Shaping a nanobody against the excisionase Xis

The target's only tryptophan lies in a helix near the end of its chain, among aliphatic, aromatic and charged neighbours. That target is the lambda phage DNA excisionase Xis from Shewanella, possibly a single domain of it, and the binder is a 119-residue nanobody. All structures and effects on binding described here come from computation rather than experiment.

Target: MFQQEIEAMQGKVVQQFFSPAQLAKALGIGTTKLYQLFKLEDFPKPTTNPHFKNKYNFQEVKAWIYENEQ

Starting nanobody: EVQLLESGGGLVQPGGSLRLSCAASGRTYIFNIMAWFRQAPGKERELVSEILQGGSTKYADSVKGRFTISRDNSKNTLYLQMNSLKPEDTAVYYCNAIALLGDRFYKYWGQGTLVTVSS

In silico complex, binder last:
Amino acid sequence: MFQQEIEAMQGKVVQQFFSPAQLAKALGIGTTKLYQLFKLEDFPKPTTNPHFKNKYNFQEVKAWIYENEQ
Amino acid sequence: EVQLLESGGGLVQPGGSLRLSCAASGRTYIFNIMAWFRQAPGKERELVSEILQGGSTKYADSVKGRFTISRDNSKNTLYLQMNSLKPEDTAVYYCNAIALLGDRFYKYWGQGTLVTVSS
């Protein structure tokens, strides 16, 4: 098994809450573009959990992406 | 504009392997999300695996450990290595790609490639 595949398998812990920078990196978009998405009325809001200040639920973000068909 | 072309489907015996490919043609973008879905006769289309541009992957429980998704961003090509195939994997497999253009996500679907796992 190639080292890159081993590292991917070892990183199986699924992160649920993402900062804006982490969202941008995961989706491969610029932070300026991401903040434009945050302004959309129906874009998921940050979690209300005080232990995850300014964090987004990634599953909610993905669901939003899939539901906004063009 | 963008067309997704799947290939690599076919008839295979249980325990066999296949590698699916999905190549983008026409005007190509860097896709933010690429995925494989499948639809078996009489069933709803289900997510098999997805891969984000950042490299993160997700697999349906039914294929974990047997299927490996990968992508080659330089070729805008998505792959699915399917090992230890079972009759339950028989389905039409669809390539899905999502690109952010401006402030909108555009979704593209291939026409599908049939995988039949049968003795």

Numbering runs sequentially along each chain, without an antibody scheme. Edits are always in the nanobody, and each variant is built on the running best and compared with it. The starting design has no reliable modelled pose.

1. Problem: What does N32S do in CDR1? Solution: It gives a better predicted binder and is carried forward. S32 rests against target L27 and hydrogen-bonds to its backbone. A small hydroxyl side chain may suit this close approach, though the uncertain starting pose hides what asparagine does there.

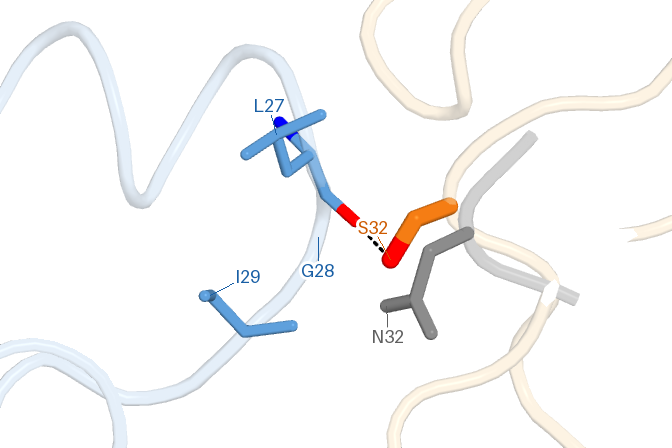
N32S near target L27, G28 and I29, with the old side chain gray, the new one orange and target residues blue. Each close-up shows one of several predicted models, with close polar atoms joined by dashes; the text counts only contacts that most of the models share.

2. Problem: How does L52D/K58E fare in CDR2? Solution: It falls far behind in the prediction, with no dependable pose. In the running best, L52 touches target A26 and F58, while nanobody K58 sits near the like charge of target K62. Placing aspartate on a nonpolar patch may outweigh any relief of repulsion, but this pair cannot separate the effects.

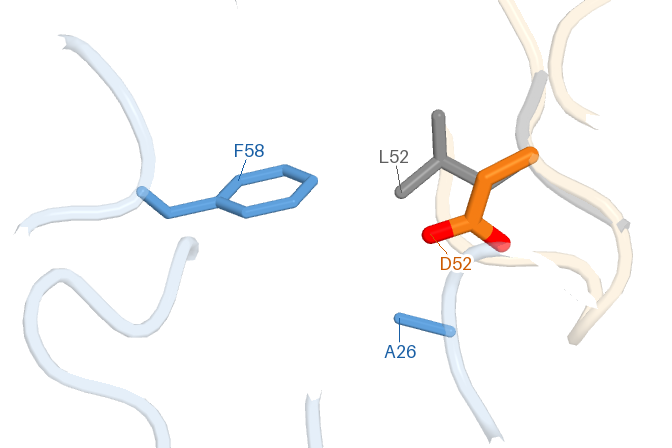
L52D near target A26 and F58, with the variant laid onto the earlier design's pose.

3. Problem: What follows from Q53Y in CDR2? Solution: The variant is predicted to bind better and becomes the running best. Both residues form a backbone-to-backbone hydrogen bond with target A26 and lie against L27 and G28. The unchanged partners leave the gain unexplained, though a flat ring may cover the glycine more fully.

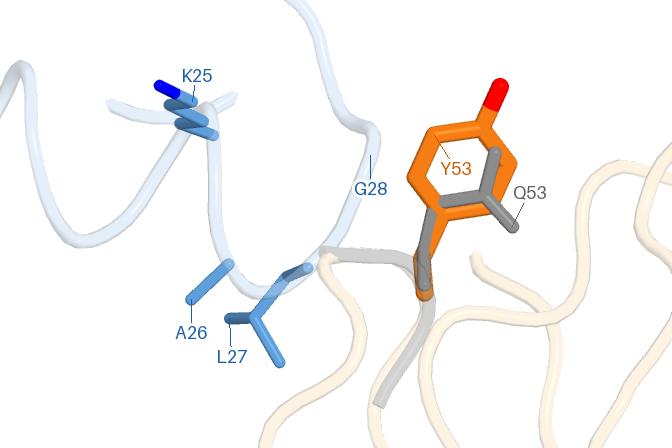
Q53Y beside target K25, A26, L27 and G28.

4. Problem: What does L100D/R104V do in CDR3? Solution: It is a far poorer predicted binder and cannot be placed reliably. Beforehand, L100 nestles against target I29, K33 and L37, and R104 touches Q70. Aspartate could pair with the lysine but probably suits its nonpolar neighbours badly; shortening R104 may also contribute.

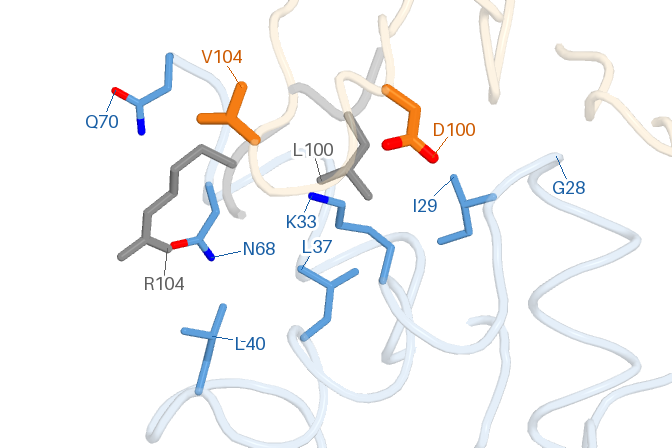
L100D/R104V near target I29, K33, L37 and Q70, with the variant laid onto the earlier design's pose.

5. Problem: How does S32L in CDR1 compare? Solution: It scores far below the running best, and its pose is uncertain. Leucine lacks the hydroxyl that serine can offer the backbone of target L27, and its bulk may be awkward here.

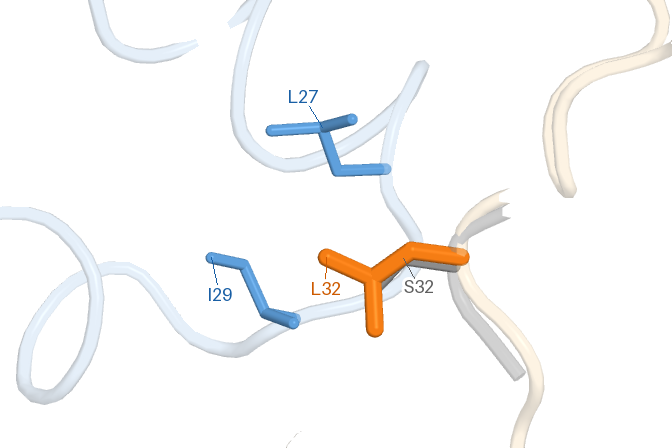
S32L beside target L27 and I29.

6. Problem: What happens with S32Y/N96M, in CDR1 and CDR3? Solution: The pair is predicted to bind far worse, with no trustworthy pose. Tyrosine replaces the serine bonded to target L27, and methionine replaces a residue that only grazes Y66. The ring probably cannot place its hydroxyl where serine does, but either edit could be responsible.

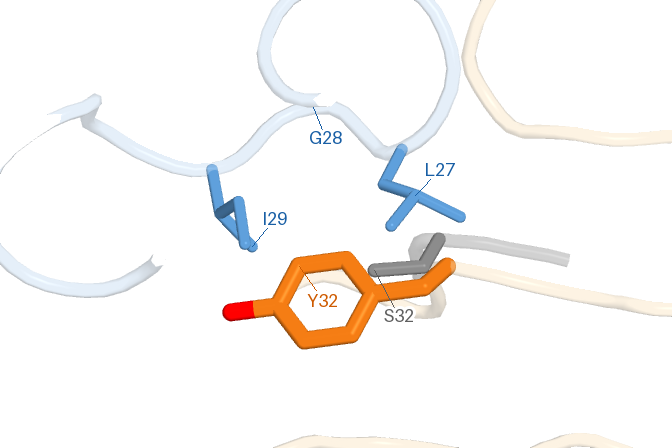
S32Y beside target L27, G28 and I29.

7. Problem: What comes of D103L in CDR3? Solution: It comes out ahead in the prediction and is kept. D103 merely brushes target L37 and L40, whereas L103 settles against Q36 and L37. A hydrocarbon side chain plausibly suits this leucine-bearing surface better than a carboxylate, even though nanobody I98 loses contact with target I65.

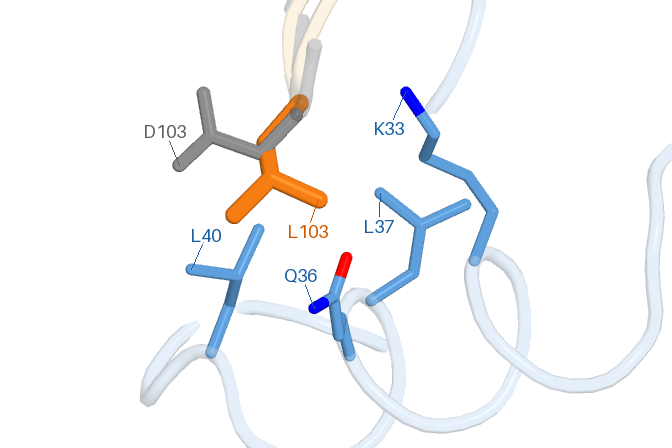
D103L among target K33, Q36, L37 and L40.

8. Problem: How does L52R fare in CDR2? Solution: It is a much poorer predicted binder, without a credible pose. Arginine replaces the leucine lying on target A26 and F58 and could bring positive charge near K62. Together with the aspartate variant, this suggests a position that needs a nonpolar residue.

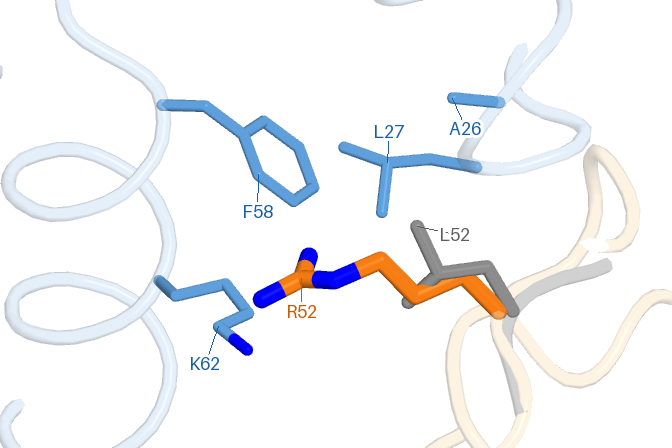
L52R near target A26, L27, F58 and K62, with the variant laid onto the earlier design's pose.

9. Problem: What does S32L/Y53L do across CDR1 and CDR2? Solution: It scores below the running best. L32 touches target L27 and I65 without serine's hydrogen bond, and L53 keeps G28 but loses L27 and the bond to A26. Nanobody I33 and L52 gain contacts, while I30 leaves target G28 and both L100 and F105 leave I29. Why a pose survives here, unlike with S32L in variant 5, is unclear, and the background designs differ.

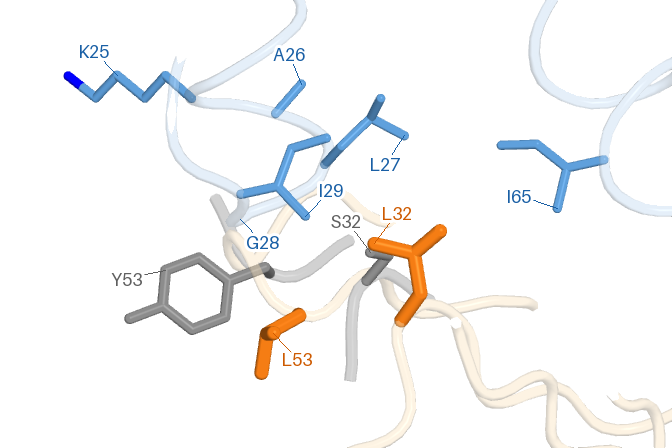
S32L/Y53L near target A26, L27, G28, I29 and I65.

10. Problem: What is the effect of K58N in CDR2? Solution: The prediction is about level, so K58 stays. Asparagine removes the like charge near target K62 and makes only glancing contact with it. The repulsion apparently costs little, perhaps because lysines can flex apart.

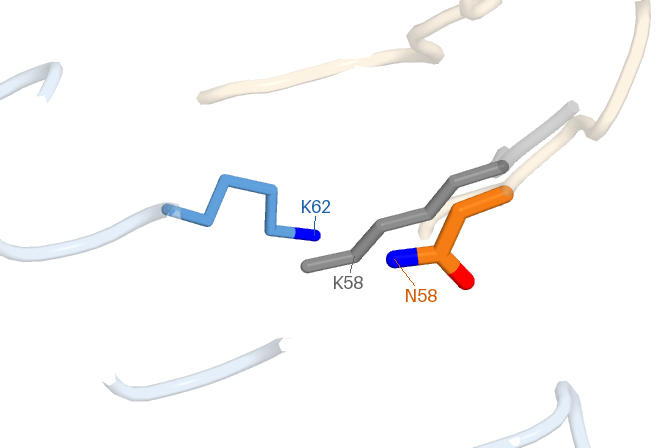
K58N beside target K62.

11. Problem: How does G102I in CDR3 compare? Solution: It is predicted to bind worse. The backbone of G102 hydrogen-bonds to target K33, whereas I102 has no lasting target contact, and a new contact between nanobody I33 and target Y66 does not compensate. Glycine may permit a loop shape that other residues resist.

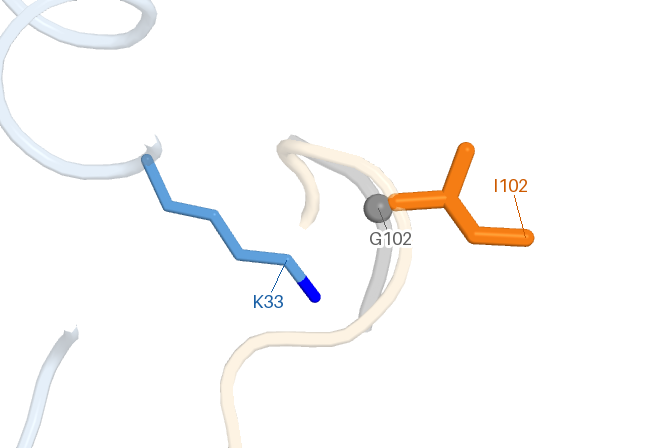
G102I beside target K33.

12. Problem: What does Y53L do by itself? Solution: It comes out far behind in the prediction. Leucine still touches target L27 and G28, but the backbone bond to A26 disappears. Nanobody I33 gains target L27, while I30 loses G28 and F105 loses I29. Since glutamine and tyrosine both keep the bond, leucine may shift the loop. The contacts do not explain why variant 9 suffers less.

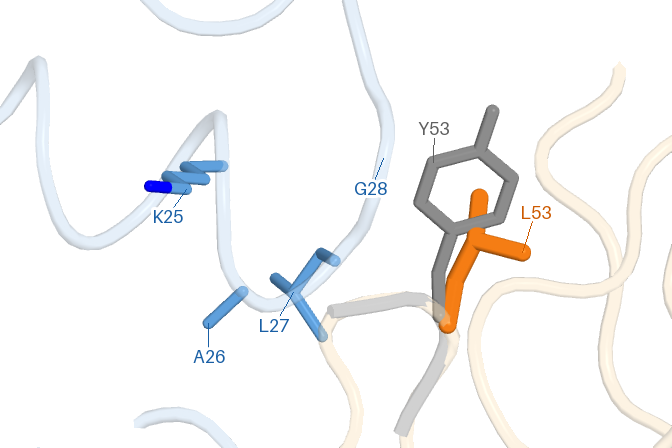
Y53L beside target K25, A26, L27 and G28.

13. Problem: What follows from Y106F in CDR3? Solution: It scores about the same as the running best and is not kept. Either ring rests on target Q70, and nanobody I33 picks up Y66. The tyrosine hydroxyl appears dispensable.

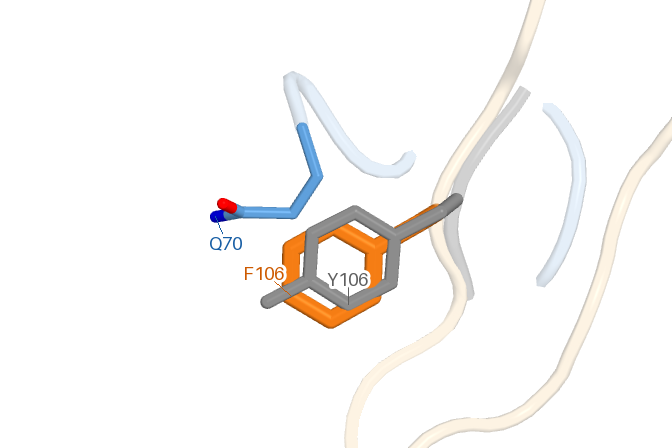
Y106F beside target Q70.

14. Problem: How does S56I/Y106V fare, in CDR2 and CDR3? Solution: It is a better predicted binder, and both edits are carried forward. S56 has no stable partner, whereas I56 reaches the hydrophobic target residues V14, F18 and F58. V106 lets go of target Q70, and nanobody F105 loses its backbone bond there. Meanwhile, nanobody I33, L52 and I98 gain target Y66, L27 and I65, respectively. The added nonpolar burial is a plausible cause, although neither edit is tested alone.

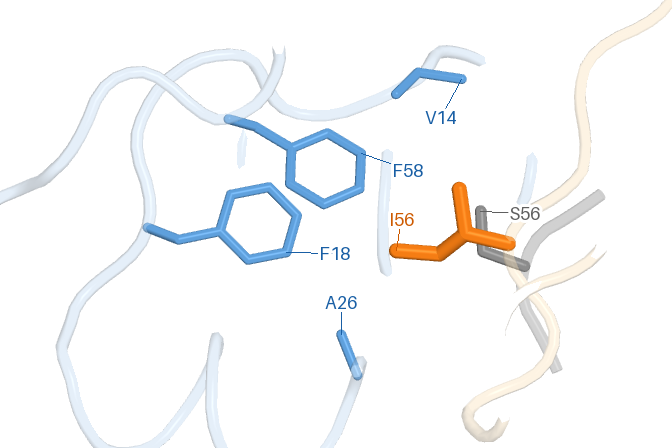
S56I near target V14, F18, A26 and F58.

15. Problem: What happens with Y53L/G102D, in CDR2 and CDR3? Solution: It comes out behind in the prediction. L53 retains only target G28, giving up L27 and the bond to A26. D102 loses glycine's bond to target K33 and forms no steady salt bridge despite its opposite charge. Nanobody I30, I56 and R104 also lose interactions with target G28, V14 and Q70, respectively. Both edits may contribute.

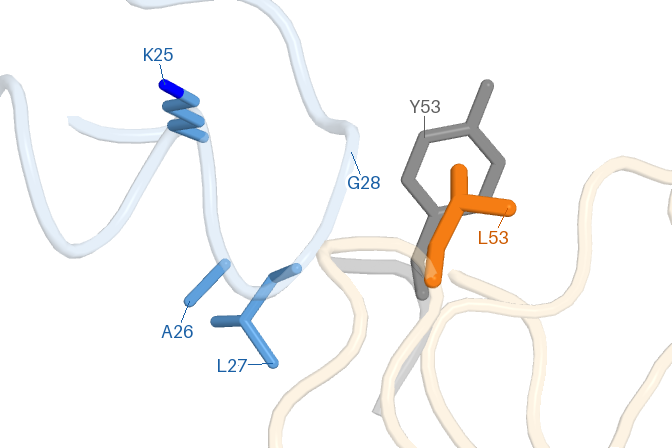
Y53L beside target K25, A26, L27 and G28.

16. Problem: What does I33F/K107Y do across CDR1 and CDR3? Solution: It is predicted to bind far worse. F33 keeps target I65 but trades Y66 for L27 and K62. Y107 still touches target Y66 and E69, but lacks lysine's hydrogen bond to the Y66 backbone and its salt bridge with E69. Nanobody L52, I56 and I98 each lose a hydrophobic partner. Lost charge pairing and crowding by phenylalanine are both possible causes.

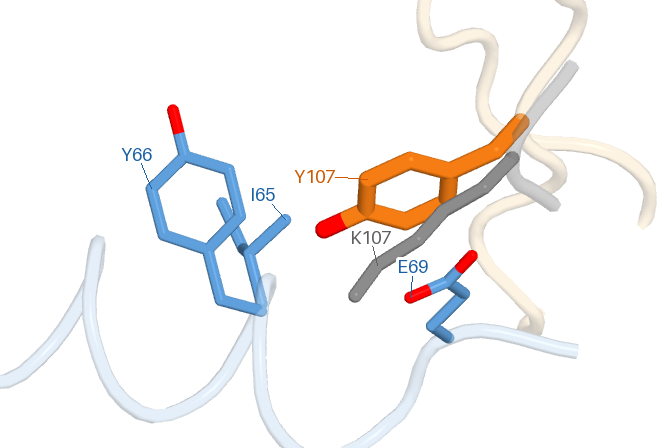
K107Y beside target I65, Y66 and E69.

The overall best is variant 14, carrying N32S/Q53Y/S56I/D103L/Y106V. It is a far better predicted binder than the start, and its interface is modelled with confidence.

Final nanobody: EVQLLESGGGLVQPGGSLRLSCAASGRTYIFSIMAWFRQAPGKERELVSEILYGGITKYADSVKGRFTISRDNSKNTLYLQMNSLKPEDTAVYYCNAIALLGLRFVKYWGQGTLVTVSS

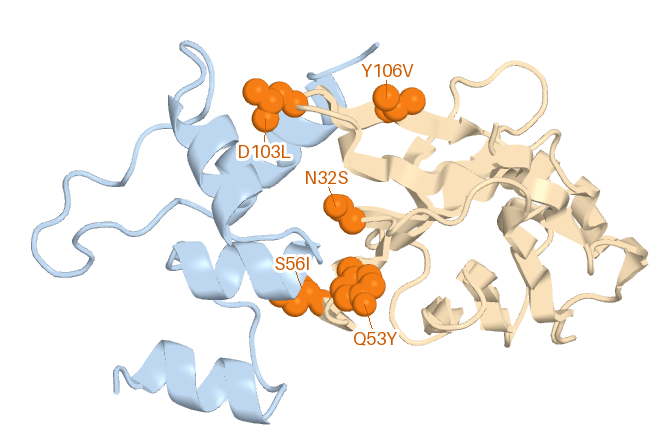
The whole final complex, with the target pale blue, the nanobody pale orange and side chains that differ from the start as orange spheres.

Against this target, the predictions favor nonpolar coverage anchored by backbone hydrogen bonds. Around target A26 to G28, they favor a small serine at nanobody position 32 and tyrosine at 53, with the backbones of Y53 and G54 bonded to A26. The patch of target V14, F18, A26 and F58 suits aliphatic residues such as nanobody L52 and I56. Target L37 likewise takes L100 and L103, with G102 bonding to nearby target K33.

Along the target's final helix, nanobody I33, I98 and F105 together cover W64, I65 and Y66. Nanobody E50, never varied, pairs with target K62, and K107 pairs with E69. Positions 58 and 106 appear more forgiving. The predictions argue against charge at 52, bulk at 32, leucine at 53 and replacing G102. They also caution against aspartate at 100 and aromatics at 33 and 107, though those appear only in paired edits.